Client: What is the target?

Consultant: A Big-1 domain-containing protein from Planctomycetota, possibly just one domain of it. The site combines a largely hydrophobic helical stretch near the N-terminus with nearby strands and loops.

Client: Here is the target sequence: MKLVNRKSMFFYLMCIGILFMNSCAQTPPYGEAIKIIVTPHKLSICSGSEDTIFVKLLDKEGGPLFGMEVKAVSTSPTVATVTPGALTDATGKATFTVKGISPGATTIVLSVAGQKATMEVIFIEH

And the starting 66-residue minibinder: SPPLKFRPIPVRIRNKKGEWLDIPFPFPEEPLSLEQAREMRRAARRFLRRNGIEEEDFFRELAKRQ

Structure prediction before any mutation:
Amino acid sequence: MKLVNRKSMFFYLMCIGILFMNSCAQTPPYGEAIKIIVTPHKLSICSGSEDTIFVKLLDKEGGPLFGMEVKAVSTSPTVATVTPGALTDATGKATFTVKGISPGATTIVLSVAGQKATMEVIFIEH
Amino acid sequence: SPPLKFRPIPVRIRNKKGEWLDIPFPFPEEPLSLEQAREMRRAARRFLRRNGIEEEDFFRELAKRQ
């Protein structure tokens, strides 16, 4: 009873909304893109080093989309590897670690909800 | 399909009236579909507006607890 106030109402509203969507047989039309913002667009990394890229997901109104999985693939994993997937946090941000392997260049392809974005990684030899 | 699992994350925040609120946000433990993410955002926005809480401030505070 003590926990059944504004926090309980908020919890029930979130859960009820999702449950009603799942019990509806209707699929809403796809027509609106998610905005995918990748930071940085280019990254230089050296051997044995790790660095971070961020992916921000926004809806068409600019609001953050939280709890969504963004998947990542390095096109040349012999050059650099990347975290294969991450969930967006409350601000709509997913964080990925890039690890430099050997000299060259690779593209990180980020995908979510049927949309893609890319960023470039260049391994710098020392 | 099984029901979505949520982990409550406590957020303490001040509303526009100057009152402190302690809100357990139900953050999903499994990936949401686009439609589910949109509905959760809409529900959260409605709740925050009704309680006089700035959306950006709330989600920034929530993210600090993750």
């Amino acid at each position: 009873m003590k926990l059944v106030n504004r926090k309980s109402m908020f919890f029930y509203l979130m859960c009820i909304g999702i449950l009603f969507m799942n019990s509806c047989a209707q699929t809403p039309p796809y027509g609106e893109a998610i905005k995918i913002i990748v930071t940085p667009h280019k990254l230089s990394i050296c051997s044995g080093s790790e660095d971070t890229i961020f992916v921000k997901l926004l809806d068409k109104e600019g609001g953050p989309l939280f709890g969504m999985e963004v998947k990542a693939v390095s096109t040349s994993p012999t050059v650099a590897t990347v975290t294969p997937g991450a969930l967006t946090d409350a601000t709509g941000k997913a964080t990925f670690t890039v690890k430099g392997i050997s000299p060259g260049a690779t593209t990180i392809v980020l995908s979510v909800a049927g949309q893609k974005a890319t960023m470039e990684v260049i391994f710098i030899e020392h | 399909s099984p029901p979505l699992k949520f982990r409550p994350i406590p957020v303490r925040i001040r509303n526009k009236k100057g009152e402190w609120l302690d809100i357990p946000f139900p953050f999903p433990e499994e990936p949401l579909s686009l439609e589910q993410a949109r509905e959760m955002r809409r529900a959260a926005r409605r709740f925050l507006r009704r309680n006089g809480i700035e959306e950006e401030d709330f989600f920034r505070e929530l993210a600090k607890r993750q």

How are variants judged?

Consultant: Each is compared with the running best, and every structure and outcome is computed, with nothing measured in a lab.

Client: What about I23L and E39L? Binder I23 has no steady contact, and E39 touches target M21.

Consultant: The pair is expected to enhance affinity and becomes the running best. L23 meets target F11, while L39 reaches I18 and N22. Leucine probably suits this greasy helix better than glutamate, though neither replacement is tested alone.

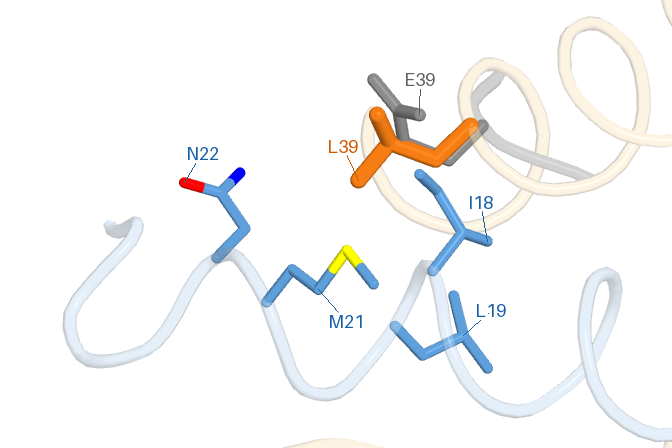
E39L beside target I18, L19, M21 and N22, with the old side chain gray, the new orange and target residues blue. These views use one predicted model apiece and draw its polar contacts as dashes; the text counts only contacts that most of the models share.

Client: And F6G, R14K, L23I and R41L? F6 rests on target I16 and L19, L23 on F11; R41 hydrogen-bonds to P64's backbone, and R14 lacks a steady partner.

Consultant: Far less likely to bind, by the model. No reliable pose emerges. Removing F6's ring may cost hydrophobic contact, but the cause isn't isolated.

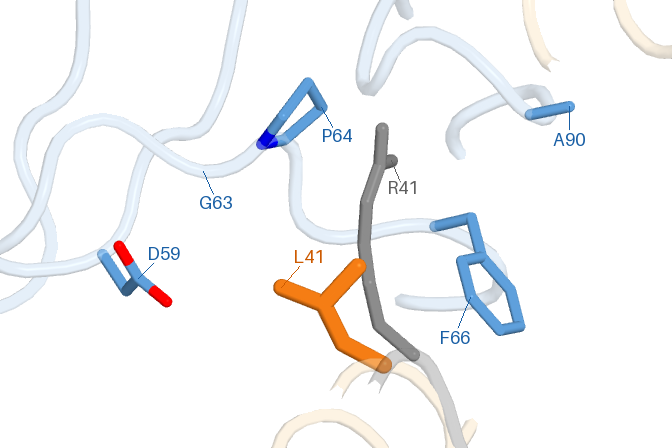
R41L overlaid on the earlier pose, near target D59, G63 and P64.

Client: P8H, P24R, L32F and L34M? Both prolines touch target M1 and Y12, P24 also L3 and S8. L32 meets F66 and G67; L34 meets I34, L65 and M68.

Consultant: Expect sharply reduced affinity. The binder shifts, and H8 and R24 find no steady partners. F32 keeps its backbone hydrogen bond with target G67, while M34 trades L65 for A113. The lost proline contacts seem the likelier problem.

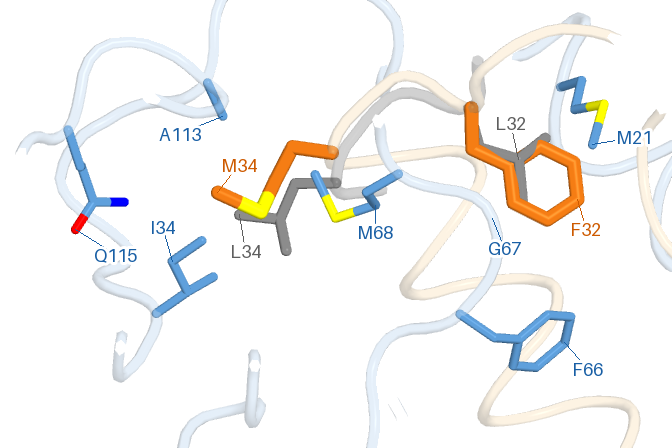
L34M and L32F near target I34, F66, G67 and M68.

Client: P24N with A43G? P24 sits against the target's N-terminal stretch, and A43 against I18.

Consultant: These are expected to reduce affinity. The pose moves, N24 only grazes target S8, and G43 loses contact. Both shed nonpolar surface, and glycine may also loosen the binder's helix.

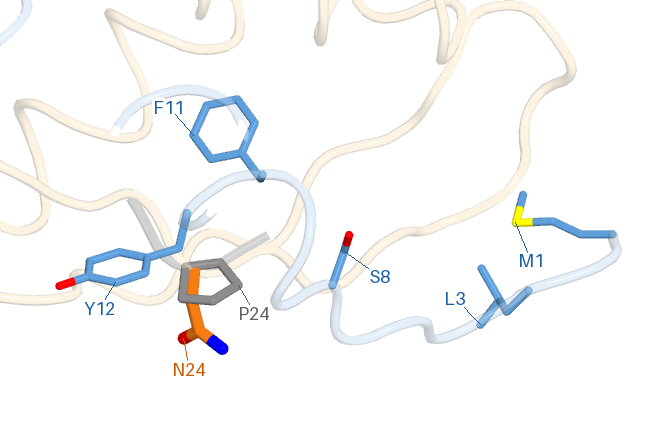
P24N near target M1, L3, S8 and Y12.

Client: R38L and K64R? R38 grazes target E32; K64 has no steady contact.

Consultant: Predicted affinity is essentially unchanged, so neither is kept. L38 reaches target L65 and R64 stays unengaged. An added hydrophobic contact apparently needn't help.

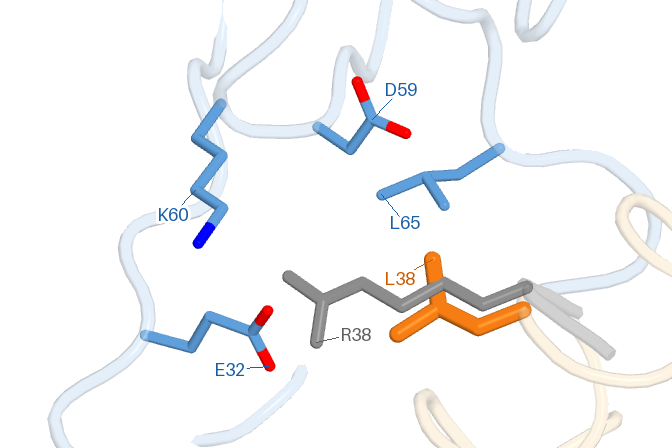
R38L near target E32 and L65.

Client: P26I, R38D, R41L and A43G? P26 lies against target Y12, C15 and I16; the others touch E32 (lightly), P64 and I18, respectively.

Consultant: The model finds this variant much less likely to bind. It has no dependable pose, so contacts cannot say which replacement is responsible.

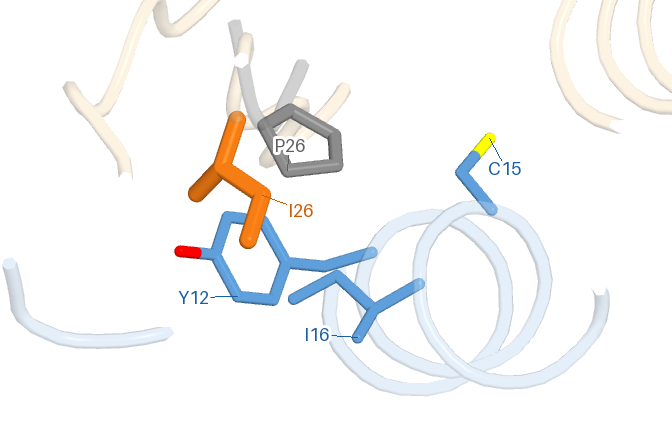
P26I overlaid on the earlier pose, near target Y12, C15 and I16.

Client: S1F, F6A, P8V and F27K? S1 is free, F6 covers target I16 and L19, P8 meets M1 and Y12, and F27 spans F66, G67, D89 and A90.

Consultant: A large reduction in affinity is expected. F1 and A6 hold nothing steadily, V8 skims its old partners, and K27 only brushes target F66. Losing both aromatic rings plausibly strips much of the hydrophobic interface.

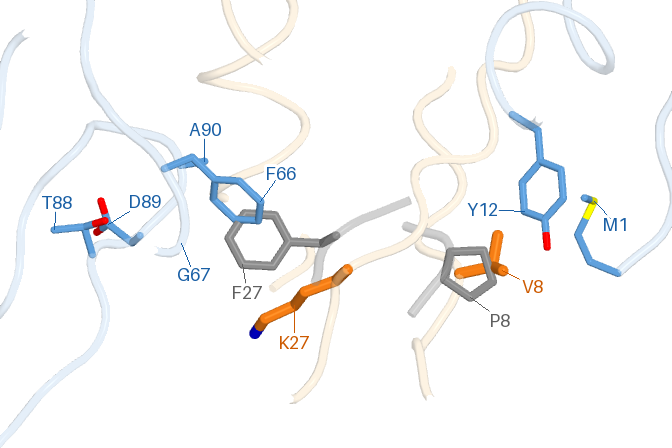
F27K and P8V near target M1, Y12, F66 and A90.

Client: F6A, P31T, R60N and A63T? Besides F6's helix contacts, P31 touches target E69 and L87, R60 grazes T91, and A63 grazes A90 and T91.

Consultant: By the model, binding is far less likely. A6 just brushes target L19. T31 hydrogen-bonds to E69's backbone but leaves L87, and N60 and T63 remain marginal. Shrinking F6 is again a suspect.

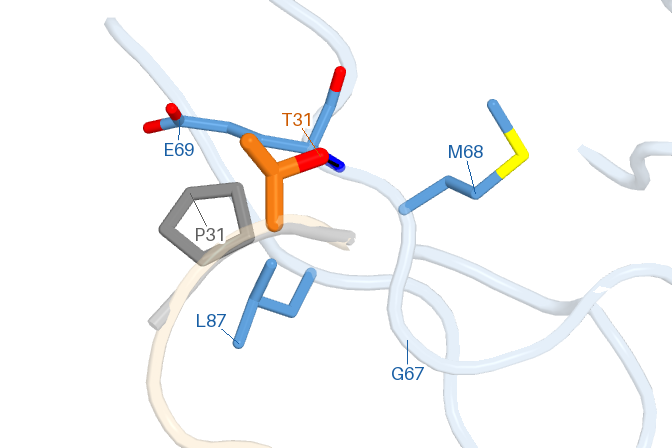
P31T near target E69 and L87.

Client: P8A, D22N, P24G and F59Y? The prolines cover target M1 and Y12, D22 makes a backbone hydrogen bond to S8, and F59 meets F66.

Consultant: This set is expected to reduce affinity. The pose shifts: N22 keeps its bond, Y59 moves to target P64, and A8 and G24 make only glancing contact. Smaller residues probably cannot stand in for the proline rings.

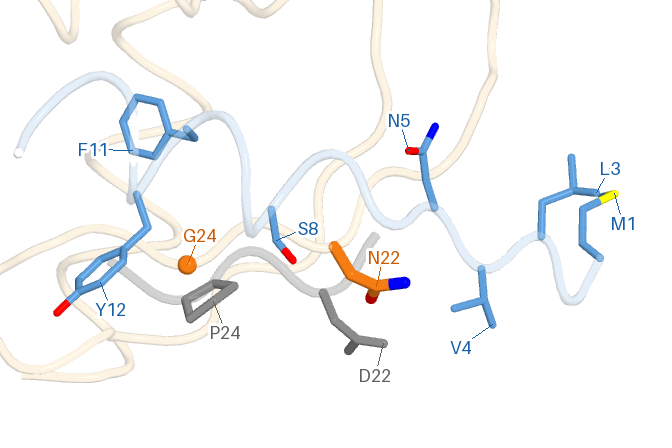
P24G and D22N near target S8, F11 and Y12.

Client: F6W, L32W, R41F and F47I? The first three touch target I16 and L19, F66 and G67, and P64, respectively; F47 contacts K7, F10, F11 and M14.

Consultant: It is much less likely to bind, by the model, which settles on no trustworthy pose. Bulkier rings may crowd the interface, but that is a guess.

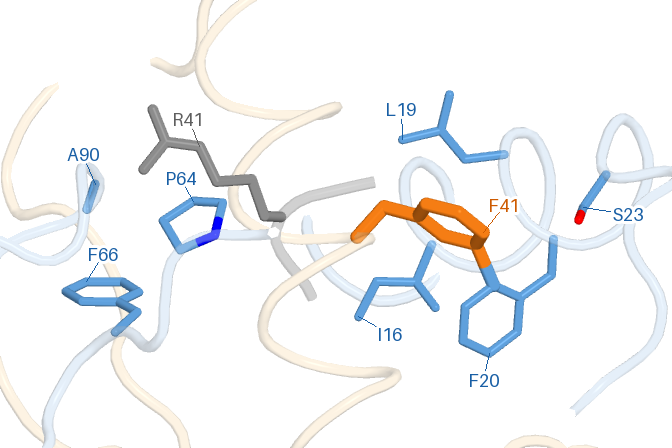
R41F near target P64, F66 and A90.

Client: L23I and F27Y? L23 touches target F11, and F27 the patch around F66 and A90.

Consultant: Together they are expected to reduce affinity. I23 keeps target F11, but Y27 retains only F66, and binder contacts with M1 and S8 fade. The hydroxyl may fit awkwardly in this arrangement.

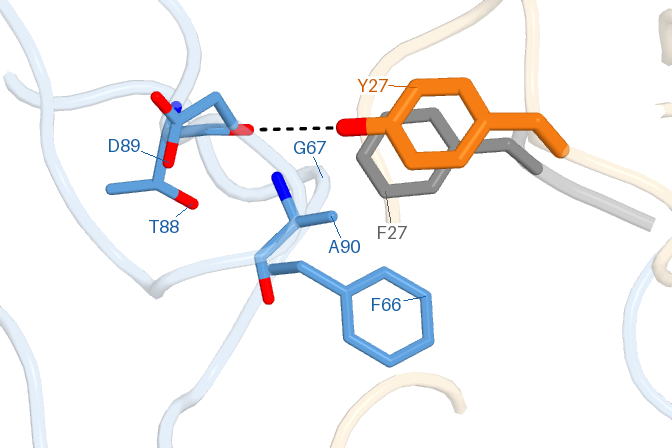
F27Y near target F66, G67, D89 and A90.

Client: L21V and R41L? L21 skims target K7; R41 bonds to P64's backbone.

Consultant: The model makes binding far less likely and offers no firm pose. Losing the hydrogen bond could matter, but its effect cannot be separated from L21V's.

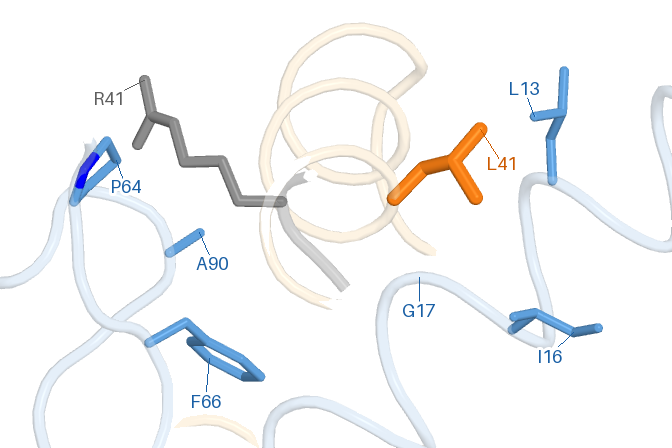
R41L near target P64, F66 and A90.

Client: P10S, A37Q, F47Y and F58Y? P10 touches target M1, A37 touches M68, and both phenylalanines meet F11.

Consultant: Expect reduced affinity. Q37 adds target L65 and F66, and Y47 hydrogen-bonds to S8's backbone while leaving F10 and M14. S10 disengages and Y58 only grazes F11. Added polarity may suit this oily surface poorly.

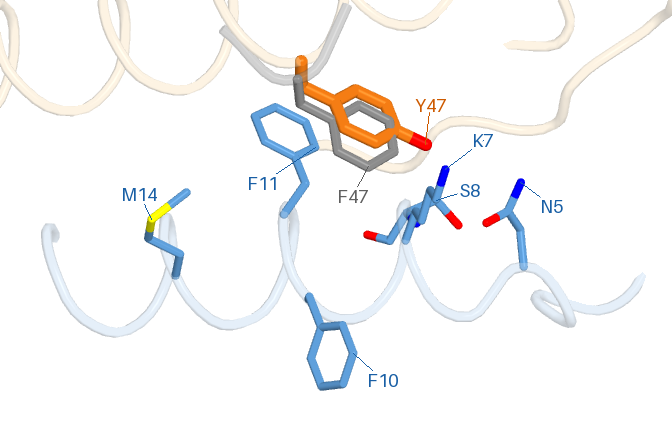
F47Y near target K7, S8, F11 and M14.

Client: L23I, L32I, E35K and F58A? L23 and F58 touch target F11, L32 meets F66 and G67, and E35 has no steady partner.

Consultant: Less likely to bind, by the model. I23 keeps target F11 and K35 reaches M21. I32 holds its G67 bond but loses F66, and A58 loses F11. Less cover for those rings probably hurts.

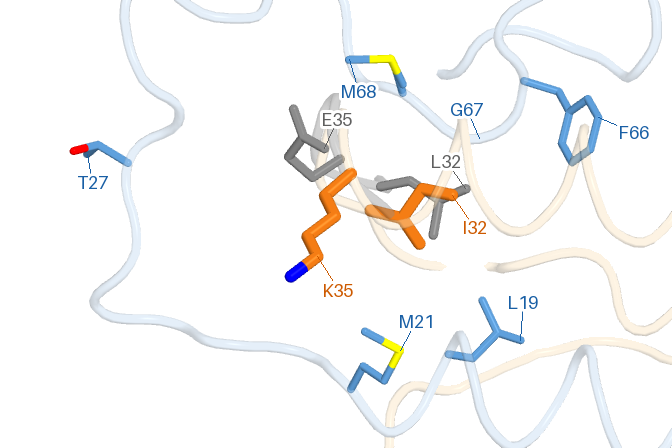
L32I and E35K near target M21, F66 and G67.

Client: L4P, L23I, F27Y and R41L? L4 has no steady contact; L23 meets target F11, F27 the F66 and A90 patch, and R41 the P64 backbone.

Consultant: This combination is expected to enhance affinity, and all four replacements enter the running best. P4 settles against target L19 and F20, I23 keeps F11, Y27 meets A90, and L41 lies against D59, G63 and P64. Since L23I with F27Y fared worse, the gain appears to need L4P, R41L or both. R41L also featured in heavy losses, so context seems to matter.

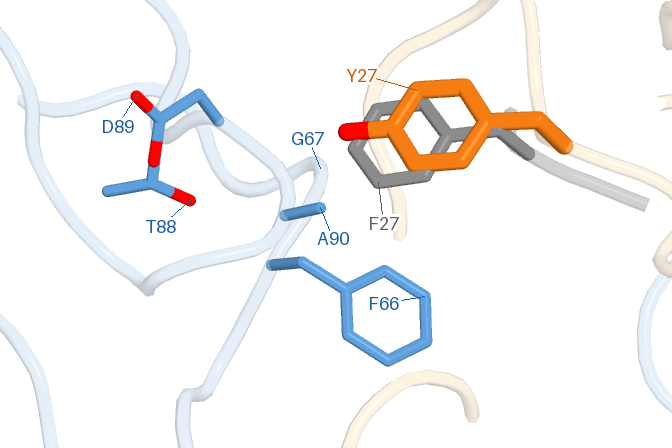
F27Y near target F66, D89 and A90.

Client: F25Y and A37E? F25 touches target F11 and F66; A37 touches M68.

Consultant: Affinity is expected to fall steeply, and no credible pose remains. Both put polar groups against nonpolar partners, so either could be responsible.

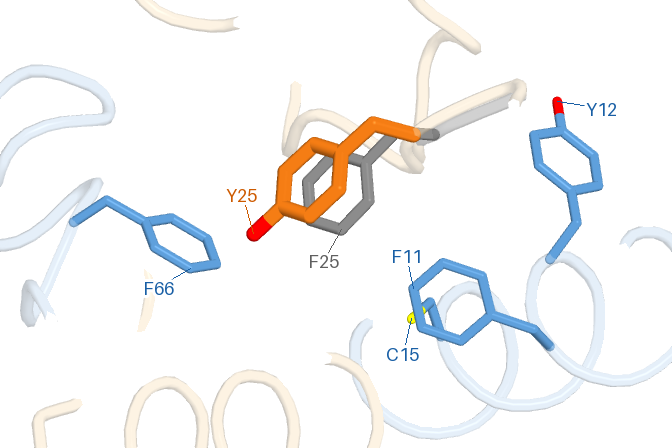
F25Y overlaid on the earlier pose, near target F11 and F66.

Client: M40F and A63G? M40 contacts target C15, I18, L19 and F66; A63 grazes A90 and T91.

Consultant: The model rates this less likely to bind. F40 keeps the same partners, G63 skims target A90, and binder Y27 slips from A90 to F66. A rigid ring may fit less well than flexible methionine, or glycine may weaken the helix.

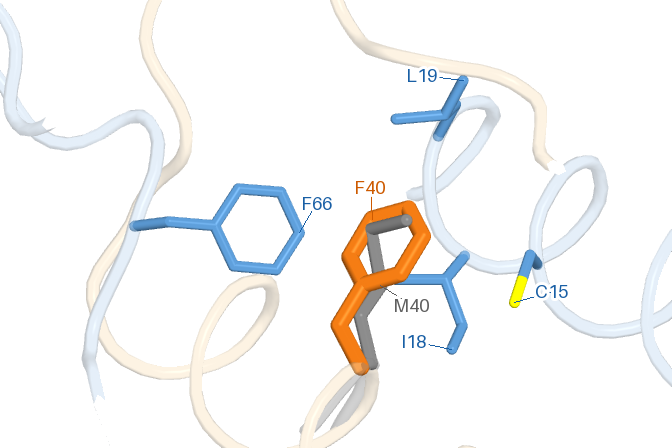
M40F near target C15, I18, L19 and F66.

Client: L39I and Q66K? L39 meets target I18 and M21. Q66 touches D89 and hydrogen-bonds to A90's backbone.

Consultant: They are expected to reduce affinity greatly. I39 keeps target I18 and trades M21 for N22, while K66 loses steady contact and binder Y27 leaves A90. Losing the glutamine's anchor is a plausible cause, though unproven.

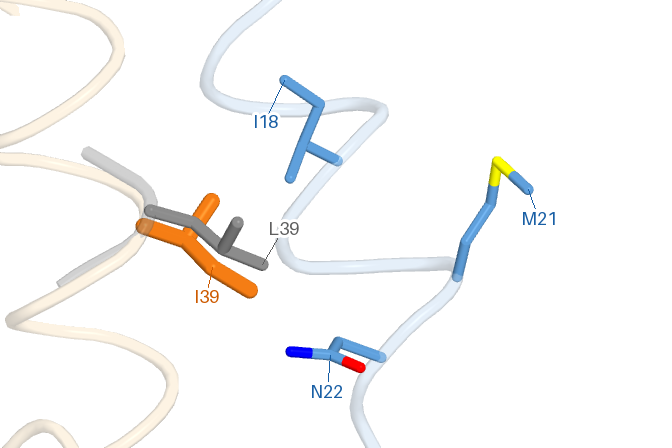
L39I near target I18, M21 and N22.

Client: Which design is best overall?

Consultant: The one carrying L4P, F27Y, E39L and R41L, with position 23 back to isoleucine. Its interface is confidently predicted, and it is far more likely to bind than the start, by the model.

Its sequence is: SPPPKFRPIPVRIRNKKGEWLDIPFPYPEEPLSLEQARLMLRAARRFLRRNGIEEEDFFRELAKRQ

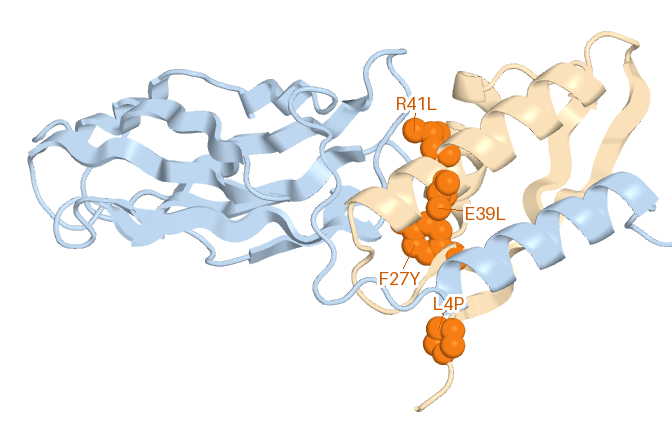
The final complex, target pale blue and binder pale orange, with side chains differing from the start as orange spheres.

Client: So what does this target want?

Consultant: The predictions favor nonpolar cover for its helical stretch: binder P4 and F6 around target L19, prolines 8, 24 and 26 around Y12, F25 and F47 against F11, and L39 and M40 against I18. Across the site, they favor L32 at target F66 and G67, small A37 by M68, and an aromatic residue at 27 near A90. Polar anchors complete the interface: binder R45 pairs with target D59 and E61, while Q36 and Q66 hydrogen-bond to target backbone.

They disfavor replacing F6, P24 or Q66, putting glycine in the helices, and bringing charge to positions 27 or 37. These replacements all came in groups, so the lesson about any single position remains an inference.